# A nanobody against a bacterial PC4-like domain

A tryptophan on a β-strand, close to an arginine and a helix, is the landmark of this site. The target is a bacterial protein containing a transcriptional coactivator p15 (PC4) C-terminal domain, and the binder is a nanobody. All structures and binding effects here are model predictions, not experimental findings.

Target sequence: MAEFTFNIEEHLLTLSENDKGWTKELNRVSFNGAEAKWDIRTWSPDHTKMGKGITLTNEEFKTILDAFRK

Starting nanobody: DVQLVESGGGLVQPGGSLRLSCAASESISSIATLAWYRQGPGEQRELVAVIILEEYEIYADSVKGRFTISRDNAKNMVYLLMSNLRPEDTAVYYCNRYSNGPWGQGTQVTVSS

Numbering runs sequentially along each chain, without an antibody scheme. Each trial mutates the parent, the best design so far. Mutated residues always belong to the nanobody, and the residues they touch belong to the target.

## Across the strands and helix

The first trial puts histidine in place of Ala32 and Tyr56, and serine in place of Arg97. Ala32 touches target Glu10, Arg28 and Trp38, Tyr56 lies along the helix from Lys62 to neighbouring Arg69, and Arg97 hydrogen-bonds to Glu9's backbone. Set against the parent, the variant has inferior predicted binding. No reliable pose emerges to show why.

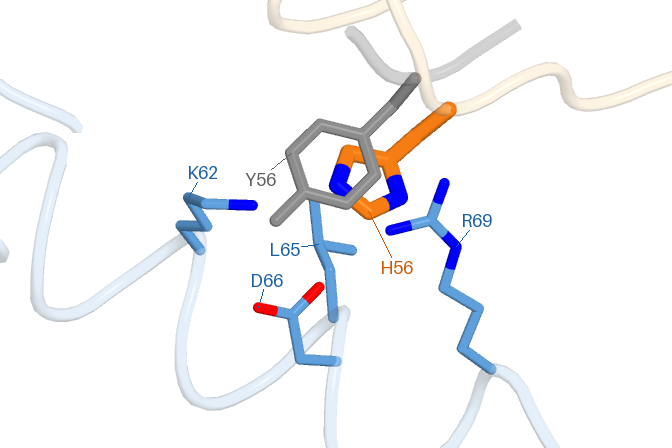
Histidine in place of Tyr56 near target Lys62, Leu65, Asp66 and Arg69, with the old side chain gray, the new orange and target residues blue. The close-ups each come from a single predicted structure, whose polar contacts are dashed; the text goes by what most predictions agree on, which may be fewer bonds.

Consider lysine in place of Thr33, glutamate in place of Leu53 and arginine in place of Tyr56. Thr33 hydrogen-bonds to target Glu10, Leu53 rests against Trp38, Asn58 and Lys62, and Tyr56 covers the helix. Predicted affinity is lowered. The pose is uncertain, but charges may suit these partly nonpolar surfaces poorly.

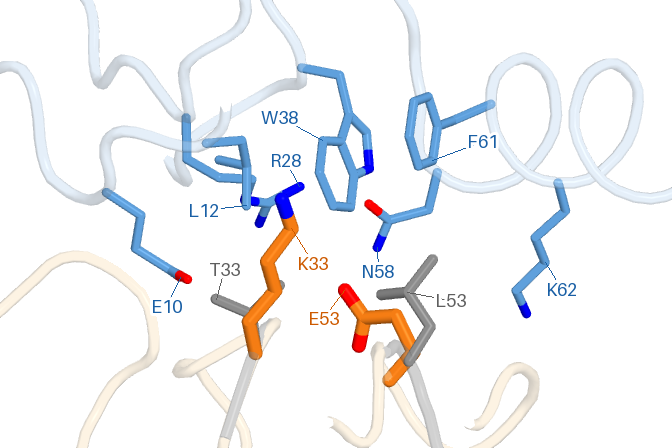
Lysine at 33 and glutamate at 53, overlaid on the earlier pose near target Glu10, Leu12 and Trp38.

Next come threonine in place of Ser30, which grazes target Glu10 and Arg28, and phenylalanine in place of Tyr98, which touches Leu12. If tested, this variant should come out about level with the parent, which stays. Both mutations are conservative, though no dependable pose confirms their contacts.

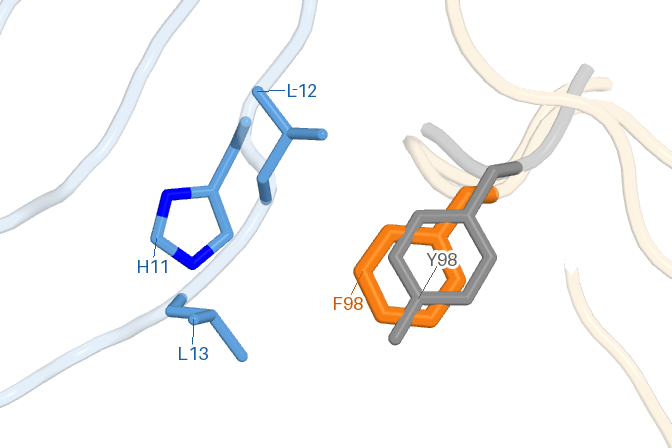
Phenylalanine in place of Tyr98 near target His11, Leu12 and Leu13.

## The strand around Glu10

The next trial uses histidine in place of both Ala32, beside target Arg28 and Trp38, and Tyr98, against Leu12. Its predicted binding is far superior, and it becomes the parent. His32 keeps alanine's partners, while His98 packs against target Glu9 and Glu10 and hydrogen-bonds to Glu9's backbone. Nanobody Ile52 now meets Leu12. A closer fit along the strand may explain the gain, but neither histidine can claim it alone.

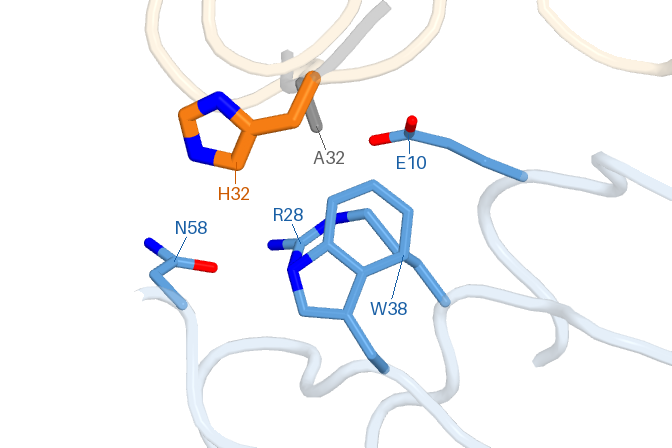
Histidine in place of Ala32 near target Glu10, Arg28 and Trp38.

Consider histidine in place of Arg97 and alanine in place of Ser99. Both original residues pair backbone to backbone with target His11, as neighbouring β-strands do. Arg97 also bonds to Glu9's backbone, and Ser99 to His11 and Leu12. Computed affinity falls sharply, and no pose is trustworthy. Losing side-chain hydrogen bonds may contribute.

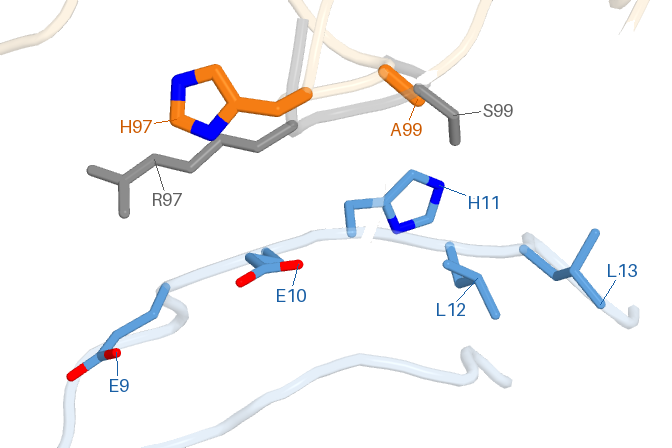
Histidine at 97 and alanine at 99 beside target Glu9 through Leu13.

Now those same mutations are joined by histidine in place of Thr33, which bonds to target Glu10 and touches Leu12 and Trp38. This variant should come out ahead, and it becomes the parent. His33 keeps the Glu10 bonds and adds packing there, while His97 and Ala99 retain backbone pairing with His11. Nanobody Asn100 gains a bond to His11. Only His33 separates this variant from the previous one, so it makes the difference in this background, perhaps by steadying the binder against Glu10.

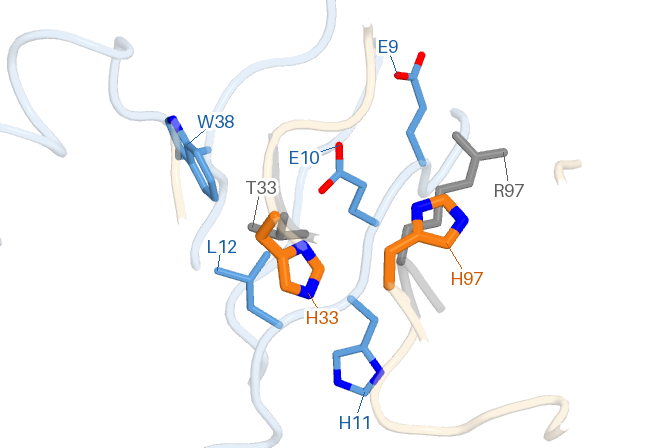
Histidines in place of Thr33 and Arg97 near target Glu10, His11, Leu12 and Trp38.

## The surface beside Trp38

The following variant has proline in place of Leu53, valine in place of Ile58 and aspartate in place of Asn100. Leu53 touches target Trp38 and Lys62, Ile58 has no steady partner, and Asn100 bonds to His11. Modelled binding is far inferior, without a credible pose. Proline might distort CDR2, or aspartate might sit badly near the acidic strand.

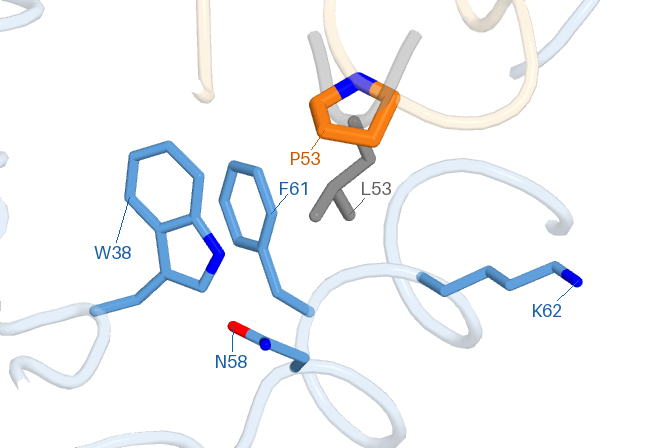
Proline in place of Leu53 near target Trp38, Asn58, Phe61 and Lys62.

Consider asparagine in place of His33, which contacts target Glu10 and Leu12, and methionine in place of Leu53, against Trp38 and Lys62. Predicted affinity is raised, and both mutations carry forward. Asn33 preserves the Glu10 hydrogen bonds, while Met53 extends its packing to Asn58 and Phe61. A flexible, nonpolar chain plausibly fits this aromatic surface well, although the mutations are not tested separately.

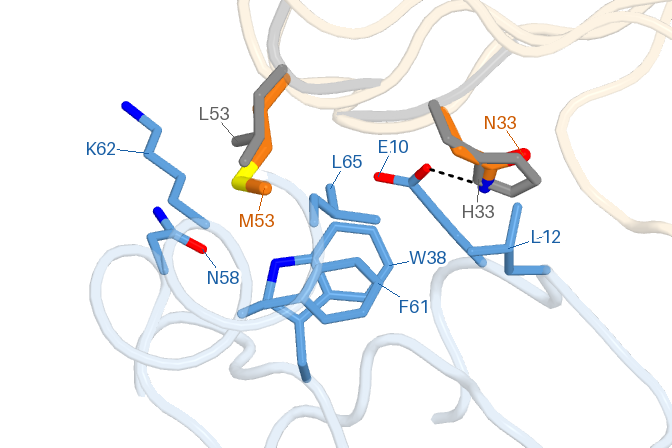
Methionine at 53 and asparagine at 33 near target Glu10, Leu12, Trp38 and Phe61.

## Along His11 and back to Trp38

Next are tyrosine in place of Ala99 and leucine in place of Asn100, both currently hydrogen-bonded to target His11. The variant should finish far behind the parent. Tyr99 still touches His11 but loses the backbone pairing, and Leu100 contacts His47 instead. New packing apparently cannot make up for those hydrogen bonds.

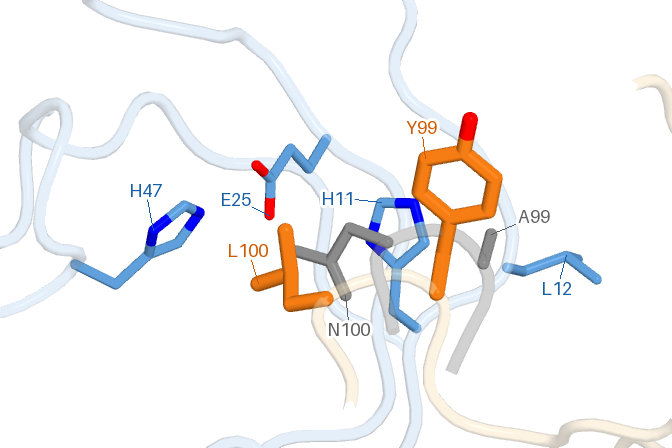
Leucine at 100 and tyrosine at 99 near target His11, Leu12, Glu25 and His47.

Another trial restores alanine in place of His32, threonine in place of Asn33 and serine in place of Ala99. The parent's residues contact target Glu10, Arg28, Trp38, Leu12 and His11. Predicted binding is far inferior. The restored residues keep those partners, and Ser99 even adds hydrogen bonds, but nanobody Asn100 loses its bonds to His11 and Ile52 leaves Leu12. These indirect losses may matter more than the local gains.

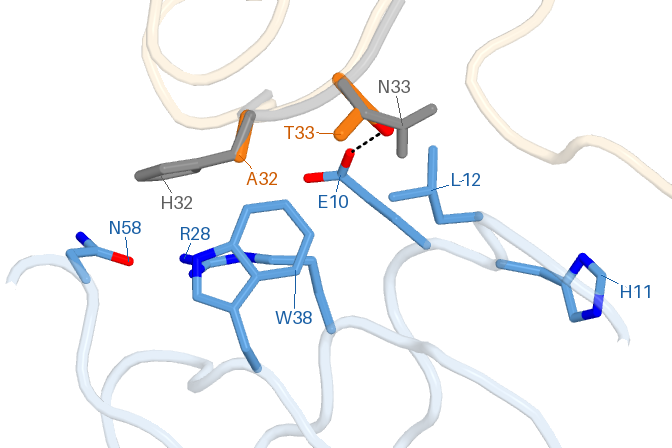
Threonine at 33 and alanine at 32 near target Glu10, Leu12, Arg28 and Trp38.

Consider glutamate in place of Met53, arginine in place of His97 and glutamine in place of Ala99. Met53 covers the surface around target Trp38, and the others pair with His11. Expected affinity is lowered. Glu53 forms a salt bridge with Arg28 and a hydrogen bond to Trp38 but gives up Asn58 and Phe61, while Arg97 and Gln99 keep the pairing. The new polar bonds may not repay the cost of stripping water from a carboxylate.

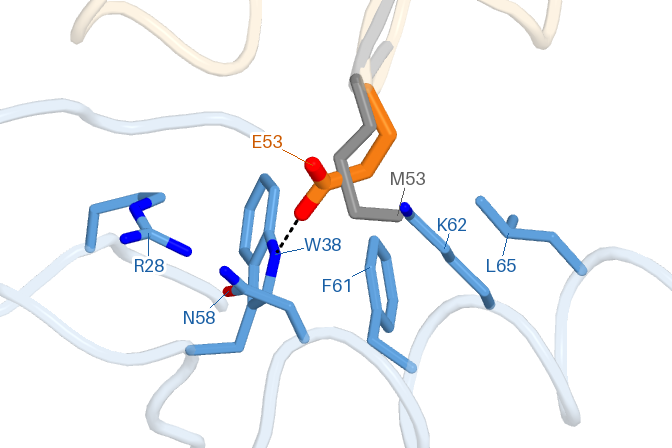
Glutamate in place of Met53 near target Arg28, Trp38, Phe61 and Lys62.

## From Arg28 to the helix end, and across to the strand

Now take tryptophan in place of His32, against target Arg28 and Trp38, and aspartate in place of Glu55, which bonds to Arg69 near the like-charged Asp66. This variant should come out far behind. Trp32 keeps histidine's partners and adds Asn58, while Asp55 keeps the salt bridge but loses a backbone hydrogen bond to Arg69. The contacts do not readily explain so large a drop.

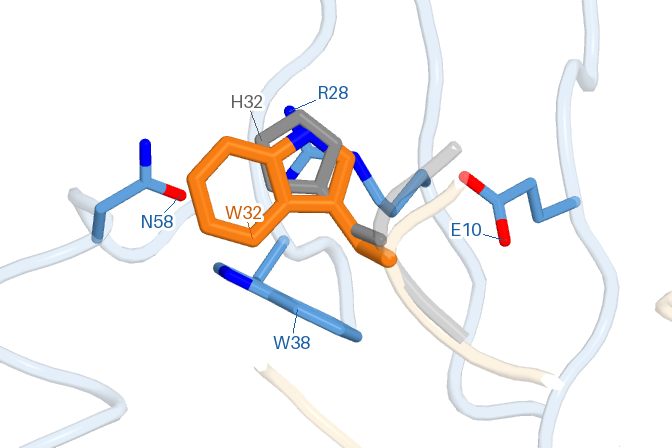
Tryptophan in place of His32 near target Glu10, Arg28, Trp38 and Asn58.

The next variant carries aspartate in place of both Val50, which only brushes target Leu12, and Met53, which packs against Trp38 and Phe61. Its computed binding is far inferior, and its placement is unresolved. Both charges would face nonpolar groups, a likely penalty.

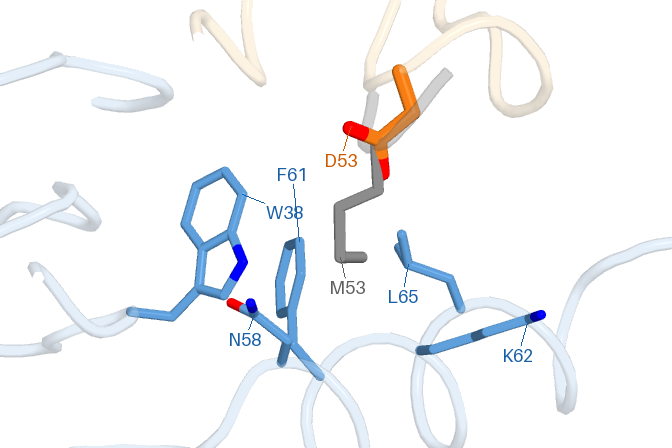
Aspartate in place of Met53 near target Trp38, Phe61, Lys62 and Leu65.

Consider asparagine in place of His97, valine in place of Ala99 and tryptophan in place of Asn100. All the original residues hydrogen-bond to target His11, and His97 also touches Glu10. Predicted affinity drops steeply. Trp100 spreads across Ile8, His11, Glu25, Asn27 and His47, yet positions 99 and 100 lose their hydrogen bonds and Asn97 leaves Glu10. Again, broader contact seems a poor trade for strand pairing.

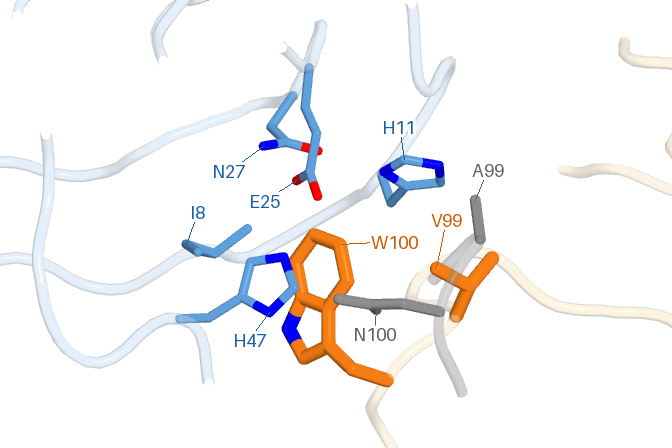
Tryptophan at 100 and valine at 99 near target Ile8, His11, Glu25 and His47, with the old binder overlaid on the new pose.

Then come arginine in place of Asn33, bonded to target Glu10, and leucine in place of Tyr56, which lies on the helix and bonds to Asp66. The variant should fall far behind. No convincing pose is found, but arginine may be too long here, and leucine lacks tyrosine's hydroxyl.

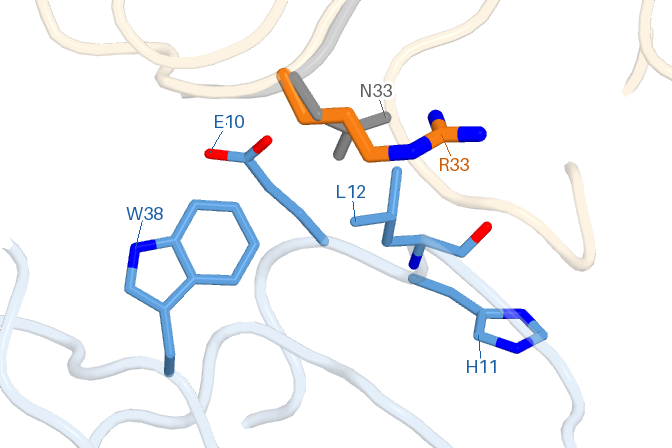
Arginine in place of Asn33, overlaid on the earlier pose near target Glu10, His11, Leu12 and Trp38.

A further trial has arginine in place of His32, beside target Arg28, and lysine in place of Glu55, salt-bridged to Arg69. Modelled binding is far inferior, with no secure pose. Each mutation puts positive charge near a target arginine, suggesting repulsion.

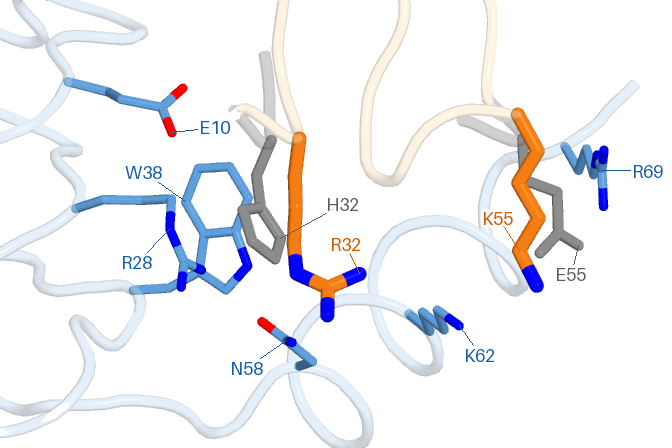
Arginine at 32 and lysine at 55, overlaid on the earlier pose near target Arg28, Trp38 and Arg69.

Consider histidine in place of Tyr56, on the target helix, and phenylalanine in place of His98, bonded to Glu9's backbone. Predicted affinity is lowered. His56 keeps the Asp66 hydrogen bond but loses packing on Lys62 and Asp66. Phe98 touches Ile8 through His11 without the Glu9 bond, and nanobody Glu55 loses its salt bridge. Any of these losses could contribute.

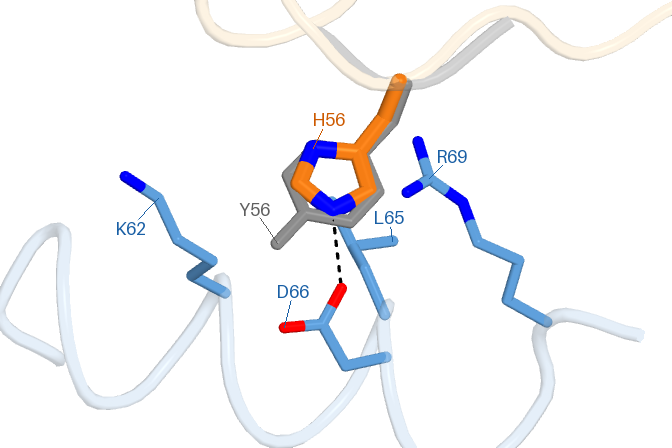
Histidine in place of Tyr56 near target Lys62, Leu65, Asp66 and Arg69.

## The whole interface

The best design carries His32, Asn33, Met53, His97, His98 and Ala99 as its mutations. It is predicted to bind far better than the starting nanobody, with a confidently modelled interface.

Final nanobody: DVQLVESGGGLVQPGGSLRLSCAASESISSIHNLAWYRQGPGEQRELVAVIIMEEYEIYADSVKGRFTISRDNAKNMVYLLMSNLRPEDTAVYYCNHHANGPWGQGTQVTVSS

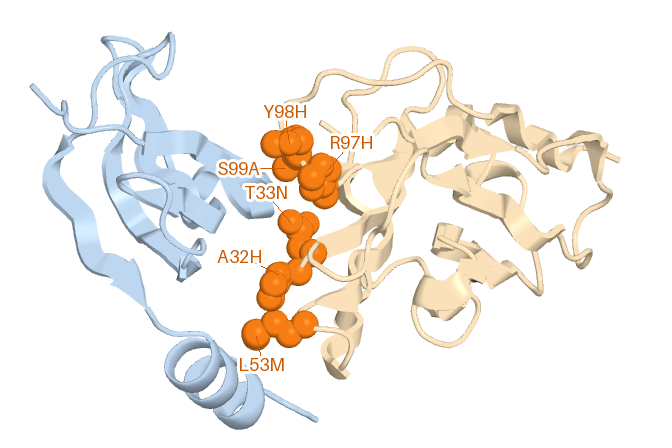
The final complex, with the target pale blue, the binder pale orange and side chains that differ from the start as orange spheres.

The predictions favor a binder that follows the target's Glu9–Leu12 strand while covering Trp38 and the helix. Along the strand, they favor backbone pairing with His11 from nanobody positions 97 and 99, supported by Asn100, with histidine at 98 bonding to Glu9. Position 33 suits a neutral polar side chain that bonds to target Glu10, and histidine at 32 fits beside Arg28 and Trp38.

Around target Trp38 and Phe61, they favor nonpolar packing from nanobody Ile52 and Met53. At the helix end, Tyr56 supplies a broad ring and a bond to target Asp66, while Glu55 pairs with Arg69.

Because mutations come in groups, the cautions are inferences: avoid acids or proline at 53, positive charges at 32, 33 and 55, tryptophan at 32, and bulky replacements at 99 and 100 that sacrifice hydrogen bonds to target His11.